Client: The target is a DUF2004 domain-containing protein from a Verrucomicrobiaceae bacterium.

Target sequence: MSRKKTEIIRKRTQTALDAIKSAHGTRGDEYGATLFVSHHLQEIPGEYWEEHCKTATPTPAQVLGLLELRSDFDDDDDDFSSFDFTLPGEATDYVLCVTINDDGEVEDISMES

Starting antibody Fv, numbered sequentially along each chain: VH: QVQLQQSGAELVKPGASVKISCKASGYTFTRYAMNWVKQRPGKGLEWIGQIFPLMGITNYNGKFKGKATLTADKSSSTAYMQFSSLTSEDSAVYFCARLNNFRYLPFDYWGQGTTLTVSS VL: DIQMTQTTSSLSASLGDRVSISCRASQDISGYLNWYQQKPDGTVKLLIHYASKLHSGVPSRFSGSGFGTDYSLTITNLEQEDIATYFCQQLGSYPFTFGAGTKLEIK

Predicted complex (target, then binder):
């Protein structure tokens, strides 16, 4: 992986995470990060949250702070347009997918399986 | 290319039921909520409700709650709207429309419409 | 429910003209306002989303403005293909609601 490609991925990963945090709780994010947080707070046992957040009742910010990049980019990738995030420890089959256009702007945040 | 292909026109009698389909192609069906809109001549457009296919979550306009039932079949990428106890007031063109569910909330792609005629 | 008012039900203009279509919400919708074009054959297409953002493939002679409760769609250099009915829609809160539409005819 070239240093240029690694830096693009790092920058876009942070752009995507910032967009997720900004979108959560907004009107237009009903089925994106907002649903991801509320669904998993409802379905995952408190023991998971105690282990990863040191509380059985984490805030949305604490849940989003656990997100890990799941996307796998190789040396042939020139696109870097789709970034999948999920919770650690294979706690869920769902991901948050962030799409980023050629100009480096976030176009979509969606919950996927 | 994103396409929403609706089932054909329906002519039915009062009191019957009907199920209108909307087949999606060109995108991941489960990522976007599907909406349904009613258009009667001279009455404008009315939002009926929406379904989020990933989890089957529905929201209805209270005016249509109990009248319309929204479902989705993930394996065929098809959304359905079923009406029961039809009356002449249900005669209209019905559209499906995809909601883009990031920040901007447009109905960015629409089906061609399905004409329903309820005639005694 | 949020009521959307398009006070002008029909509008007649000449080729090359500039027209504006207004839409008023009964309460603040914070820019969650779309404009749609319905052609005479019934086909519906998105023109503008979030009050002012032009949808991909829509000619730049279309523009939207407004925030809060008062919104407008502006069409410049009117063309024959612009014969249609124009609807605004709010998505600030459920249920989503539409204006009654403004029918544009070209002399």
């Amino acid at each position: 992986m070239s240093r240029k490609k690694t830096e693009i991925i790092r920058k876009r990963t942070q752009t995507a995470l910032d967009a997720i945090k900004s979108a959560h709780g907004t009107r237009g994010d009903e089925y994106g990060a907002t649903l991801f947080v509320s669904h998993h707070l409802q379905e995952i046992p408190g023991e998971y949250w105690e282990e990863h957040c040191k509380t059985a009742t984490p805030t949305p910010a604490q849940v989003l702070g656990l997100l890990e990049l799941r996307s796998d980019f190789d040396d042939d990738d020139d696109d870097f347009s789709s970034f999948d995030f999920t919770l650690p420890g294979e706690a869920t089959d769902y991901v948050l997918c962030v799409t980023i256009n050629d100009d480096g702007e976030v176009e979509d945040i969606s919950m996927e399986s | 290319q994103v396409q929403l292909q609706q089932s054909g026109a329906e002519l039915v009698k009062p009191g019957a039921s009907v199920k209108i389909s909307c087949k999606a192609s060109g995108y991941t069906f489960t990522r976007y909520a599907m909406n349904w809109v009613k258009q009667r001549p001279g009455k404008g457009l009315e939002w009926i409700g929406q379904i989020f296919p990933l989890m089957g979550i529905t929201n209805y306009n209270g005016k249509f709650k109990g009248k319309a039932t929204l479902t989705a079949d993930k394996s065929s990428s098809t959304a359905y709207m079923q009406f029961s106890s039809l009356t002449s007031e249900d005669s209209a063109v019905y559209f499906c429309a995809r909601l883009n569910n990031f920040r901007y909330l447009p109905f960015d792609y629409w089906g061609q419409g399905t004409t329903l005629t309820v005639s005694s | 429910d949020i009521q959307m008012t398009q006070t002008t039900s029909s509008l007649s203009a000449s080729l090359g003209d500039r027209v504006s279509i207004s839409c008023r919400a009964s309460q603040d919708i914070s820019g969650y306002l779309n404009w749609y074009q319905q052609k005479p054959d019934g086909t519906v297409k998105l023109l503008i989303h979030y009050a002012s953002k032009l949808h991909s493939g829509v000619p730049s002679r279309f523009s939207g403005s407004g925030f809060g409760t008062d919104y407008s769609l502006t069409i410049t250099n009117l063309e024959q293909e612009d014969i249609a009915t124009y609807f605004c829609q709010q998505l600030g809160s459920y249920p989503f609601t539409f204006g009654a539409g403004t029918k544009l005819e070209i002399k």

Consultant: All structures and binding effects here are predictions, not experimental findings.

Client: What does heavy-chain N101Q/R103P do?

Consultant: It is expected to enhance affinity and becomes the incumbent. In CDR-H3, the longer Q101 keeps the packing against target Y31 and adds a hydrogen bond to its backbone. P103 gives up a backbone hydrogen bond with target G28, but proline may stiffen the loop usefully. Either edit could be responsible.

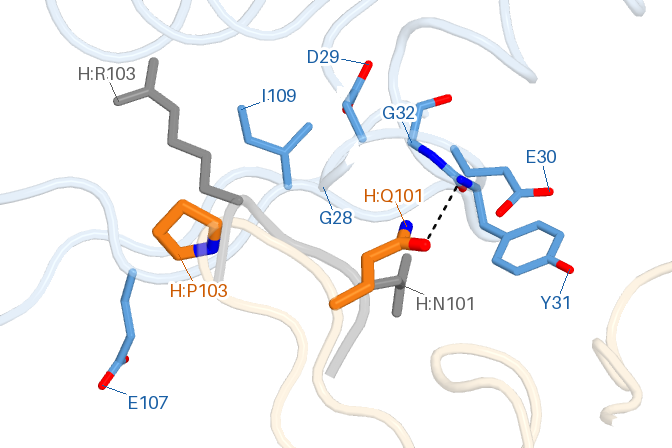
Heavy-chain N101Q/R103P near target G28, Y31 and E107, with old side chains gray, new ones orange and target residues blue. In every panel, a dashed line is a polar contact in that particular model; a bond that most other predictions lack is treated as absent in the text.

Client: And heavy-chain N100K with light-chain Y32W?

Consultant: This mutant ranks higher, so both edits join the incumbent. Heavy-chain N100 only grazed target D108, whereas lysine forms a salt bridge with it and a hydrogen bond to the target E107 backbone. A positive charge plausibly suits this acidic strand. In CDR-L1, tryptophan lies against target R27 as tyrosine did, so its share of the gain is unclear.

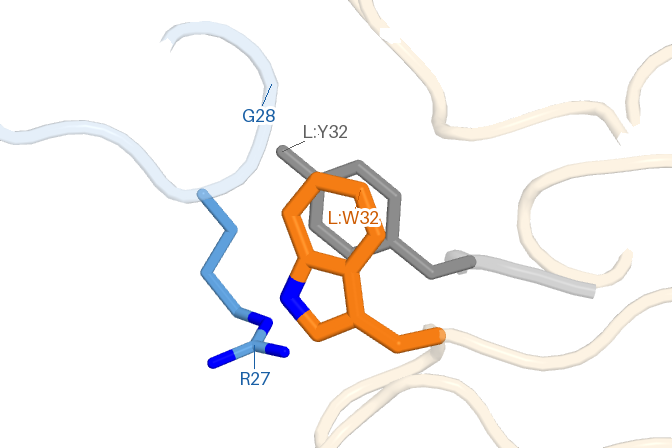
Light-chain Y32W beside target R27 and G28.

Client: What about heavy-chain Y32K/K100H?

Consultant: It ranks about the same, and the incumbent stays. H100 merely packs against target D108, losing both of lysine's polar contacts. In CDR-H1, however, K32 replaces tyrosine's hydrogen bond to that aspartate with a salt bridge. Moving the charge may offset the loss.

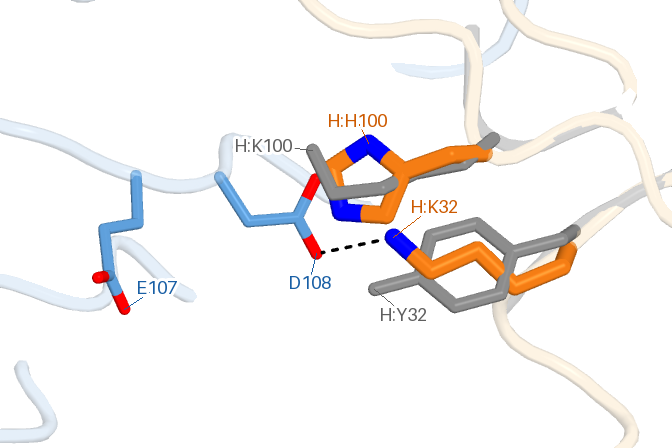
Heavy-chain Y32K/K100H with target E107 and D108.

Client: How does light-chain W32F/S93R fare?

Consultant: Predicted affinity is essentially unchanged, so neither edit is kept. Phenylalanine still rests on target R27, suggesting that a smaller aromatic ring suffices. In CDR-L3, arginine hardly reaches that residue, just like the serine it replaces.

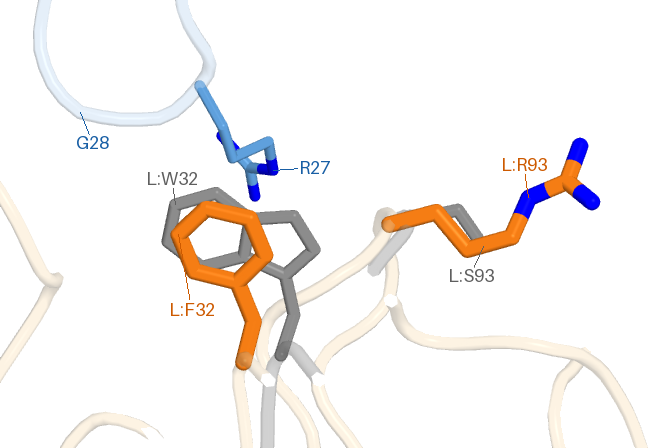
Light-chain W32F/S93R near target R27 and G28.

Client: And light-chain W32Y/S93G?

Consultant: The mutant ranks level with the incumbent, which stays. Tyrosine also packs on target R27, and glycine remains peripheral. This reversion hints that the earlier gain owed more to heavy-chain K100 than to tryptophan, though the accompanying glycine prevents a clean comparison.

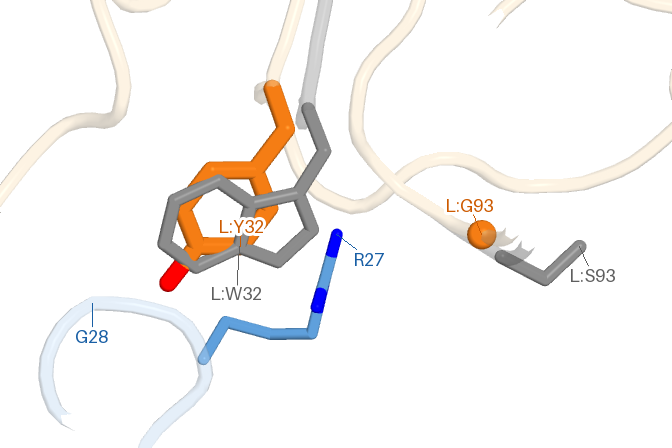
Light-chain W32Y/S93G near target R27 and G28.

Client: What happens with heavy-chain L105F and light-chain Y94D?

Consultant: The pair is predicted to bind worse and is dropped. Heavy-chain F105 covers target R27 and G28 as leucine did. Light-chain D94 loses tyrosine's packing and hydrogen bond with target E30, and its negative charge may be unwelcome near that glutamate. Light-chain G92 also loses its backbone hydrogen bond to target R27.

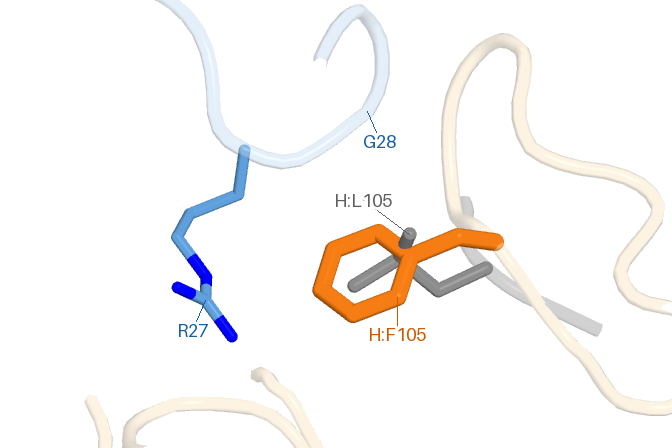
Heavy-chain L105F against target R27 and G28.

Client: What of heavy-chain Y32H with light-chain Y94I?

Consultant: That ranks lower, leaving the incumbent in place. Heavy-chain H32 only brushes target D108, where tyrosine packed and hydrogen-bonded. Light-chain I94 makes no lasting contact, leaving target E30 without its tyrosine partner. Both replacements probably lack the reach of a ring tipped with a hydroxyl.

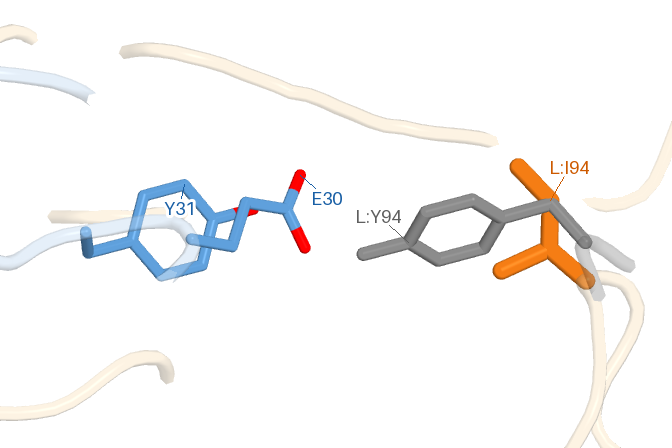
Light-chain Y94I near target E30 and Y31.

Client: How about heavy-chain L54N/F102L?

Consultant: It is expected to reduce affinity sharply and is not kept. In CDR-H2, L54 packed against target Y94, M111 and E112. Asparagine hydrogen-bonds to target S113 and the M111 backbone, but loses the Y94 contact. L102 loses phenylalanine's backbone hydrogen bond with target G28 and its packing on V106 and E107, and the heavy-chain K100 salt bridge disappears. The new polar contacts apparently cannot make up for all this.

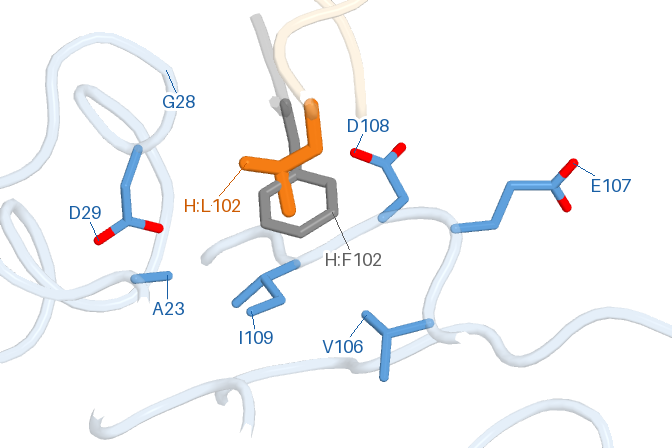
Heavy-chain F102L among target G28, V106, E107, D108 and I109.

Client: And heavy-chain M55L with light-chain S93G?

Consultant: This is predicted to bind about as well, so the incumbent stands. Heavy-chain L55 retains methionine's contacts with target L35, H39 and Y94, missing only M111. Another hydrophobic side chain seems adequate here. Light-chain position 93 again stays at the margin of target R27.

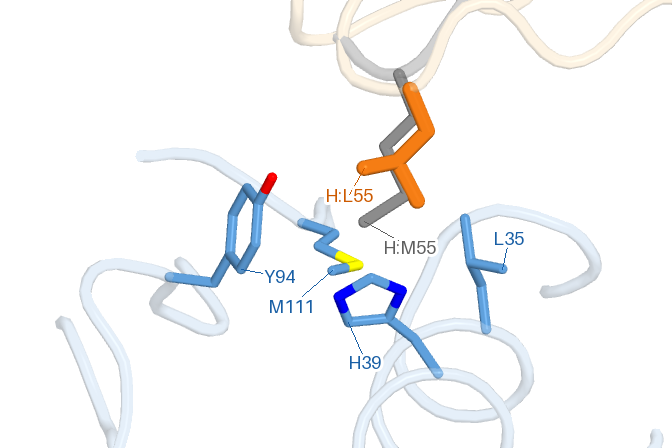
Heavy-chain M55L with target L35, H39, Y94 and M111.

Client: What does heavy-chain L54G with light-chain Y94W give?

Consultant: It ranks far lower and is discarded. No reliable pose emerges, so the new contacts are unknown. Glycine removes the side chain that lay on target Y94, M111 and E112, while tryptophan lacks tyrosine's hydroxyl for target E30. Either change could matter.

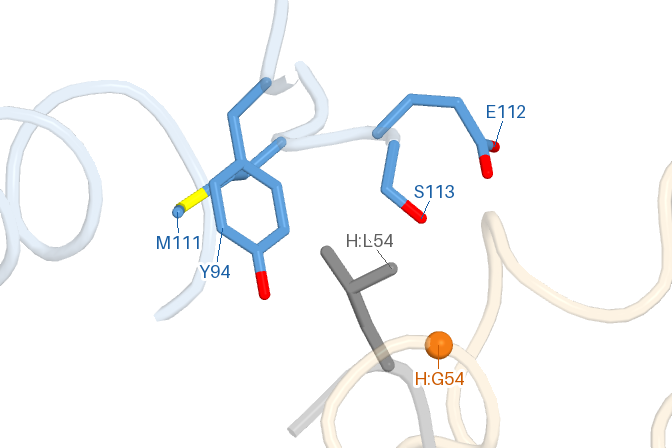
Heavy-chain L54G near target Y94, M111, E112 and S113.

Client: What about heavy-chain R31L/F102L?

Consultant: Much worse binding is predicted, and the incumbent remains. The binder's placement is too uncertain to read contacts from. Leucine cannot reproduce the salt bridge from heavy-chain R31 to target E112, and L102 removes the ring that lay along target V106 to I109. Both F102L mutants fare badly, which casts suspicion on that edit without isolating it.

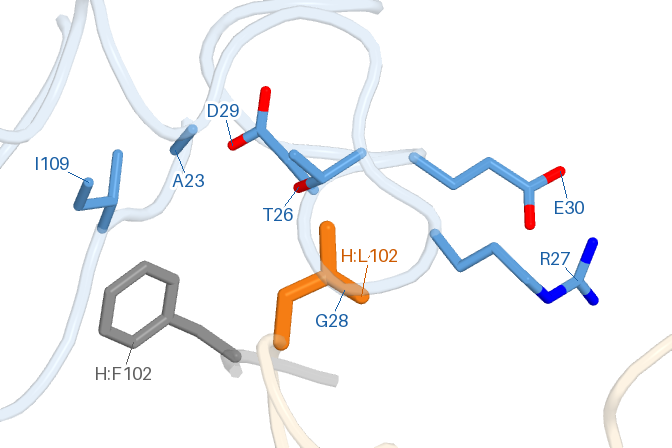
Heavy-chain F102L, laid onto the earlier design's pose, near target A23, G28 and I109.

Client: And heavy-chain P103N with light-chain G92D?

Consultant: The mutant ranks lower and is set aside. Heavy-chain P103 only skimmed target G28, and asparagine finds no stable contact. Light-chain D92 preserves glycine's backbone hydrogen bond to target R27. Nearby, heavy-chain K100 loses its salt bridge and Q101 its packing on target G28 and D29, so proline may be shaping the loop for its neighbours.

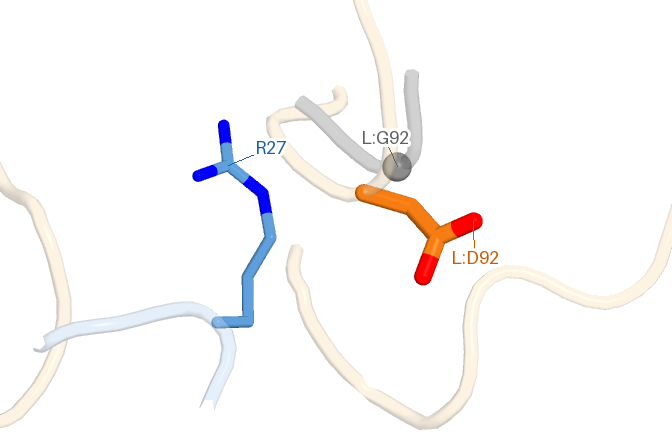
Light-chain G92D beside target R27.

Client: How does heavy-chain F102H/P103L compare?

Consultant: It is expected to reduce affinity, so it is not carried forward. H102 keeps the backbone hydrogen bond with target G28 and most of the packing, apart from E107, but its polar ring may suit target V106 and I109 less well. L103, like proline, scarcely meets target G28. Heavy-chain K100 loses both polar contacts, again suggesting a shifted loop.

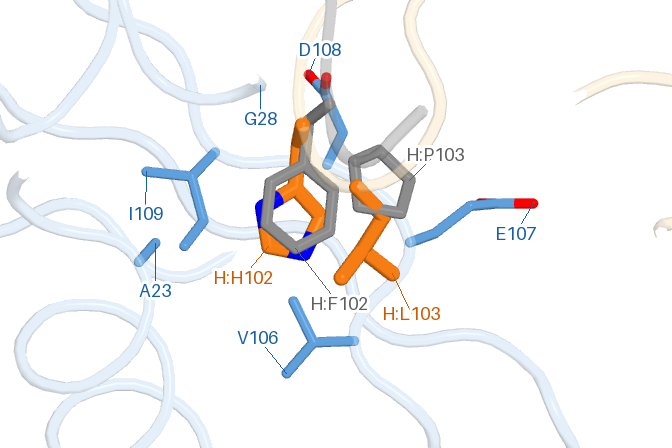
Heavy-chain F102H/P103L near target G28, V106, D108 and I109.

Client: What about heavy-chain P103K with light-chain G92N?

Consultant: This is predicted to bind worse, and the incumbent holds. Heavy-chain K103 restores the backbone hydrogen bond with target G28, and light-chain N92 keeps the one to target R27. Yet the heavy-chain K100 salt bridge and some Q101 packing vanish. Every mutant replacing the proline loses that bridge, which supports a structural role, although each carries a second edit.

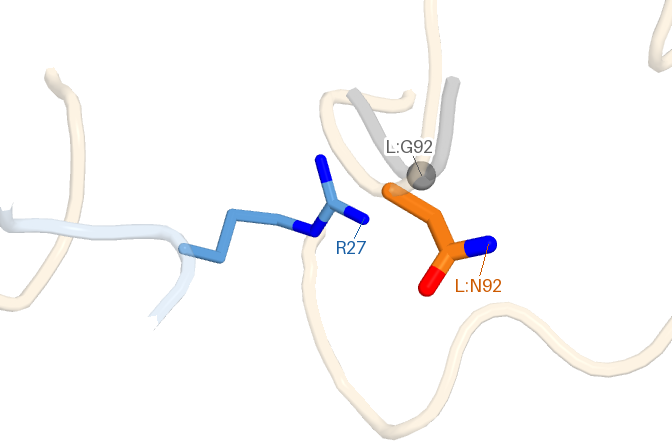
Light-chain G92N beside target R27.

Client: And heavy-chain F102M with light-chain L91Q?

Consultant: It ranks much lower and is dropped. The modelled binder shifts away from its usual contacts. Heavy-chain M102 leaves target G28 and the V106 to I109 stretch, just grazing S38, L41 and Q42. Light-chain Q91 loses the backbone hydrogen bond to target R27 and only brushes T59. A flexible methionine may anchor the loop less well than phenylalanine.

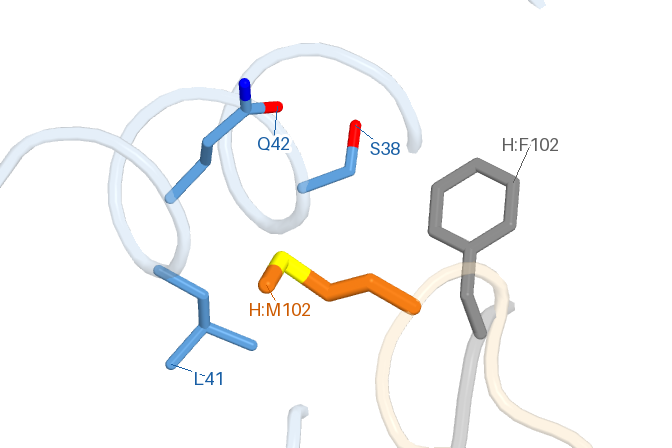
Heavy-chain F102M, with the old binder laid onto the new pose, near target S38, L41 and Q42.

Client: What does heavy-chain I57V with light-chain L91Q do?

Consultant: Reduced affinity is expected, so neither edit is kept. The shorter heavy-chain V57 no longer packs on target L35, and heavy-chain Q101 loses a hydrogen bond to the target E30 backbone. Light-chain Q91 retains its backbone bond to target R27 here, suggesting that L91Q alone does not explain the previous mutant's displacement.

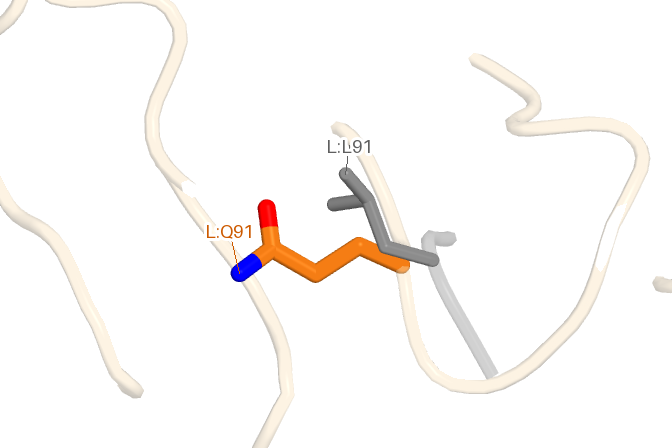
Light-chain L91Q, with no target residue close enough to be drawn.

Client: Which design is best overall?

Consultant: The incumbent, carrying heavy-chain N100K/N101Q/R103P and light-chain Y32W. It is predicted to bind far better than the start, with a confidently modelled interface.

Final sequence: VH: QVQLQQSGAELVKPGASVKISCKASGYTFTRYAMNWVKQRPGKGLEWIGQIFPLMGITNYNGKFKGKATLTADKSSSTAYMQFSSLTSEDSAVYFCARLKQFPYLPFDYWGQGTTLTVSS VL: DIQMTQTTSSLSASLGDRVSISCRASQDISGWLNWYQQKPDGTVKLLIHYASKLHSGVPSRFSGSGFGTDYSLTITNLEQEDIATYFCQQLGSYPFTFGAGTKLEIK

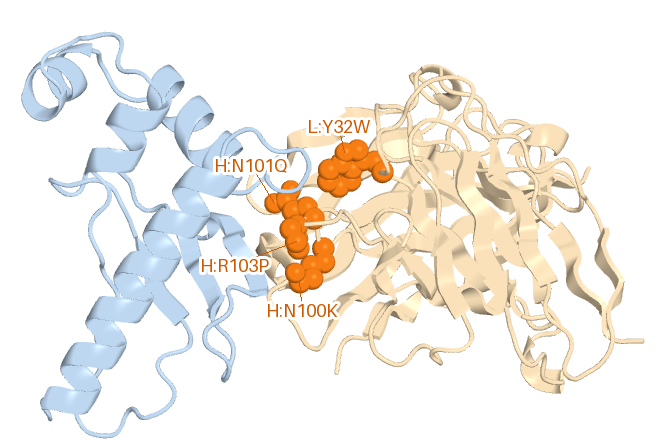
The final complex, with the target pale blue, the binder pale orange and side chains that differ from the start as orange spheres.

Client: What does this target want from a binder?

Consultant: The predictions favor positive or hydrogen-bonding partners for its acidic residues: heavy-chain K100 and Y32 at target D108, heavy-chain R31 at target E112, and light-chain Y94 at target E30. In CDR-H3, they favor Q101 bonding to the target loop's backbone, F102 lying along target V106 to I109, and P103, probably for loop shape. Hydrophobic heavy-chain F52, L54, M55 and I57 cover the patch around target L35, H39, Y94 and M111, with leucine tolerated at 55. Target R27 takes any of the three aromatics tried at light-chain 32, plus backbone hydrogen bonds from light-chain 91 and 92, while light-chain 93 appears permissive.

Because the edits come in pairs, individual blame remains an inference. Still, the predictions argue against replacing heavy-chain F102, P103 or light-chain Y94, shrinking or polarizing the CDR-H2 hydrophobic residues, and removing a salt bridge without supplying another.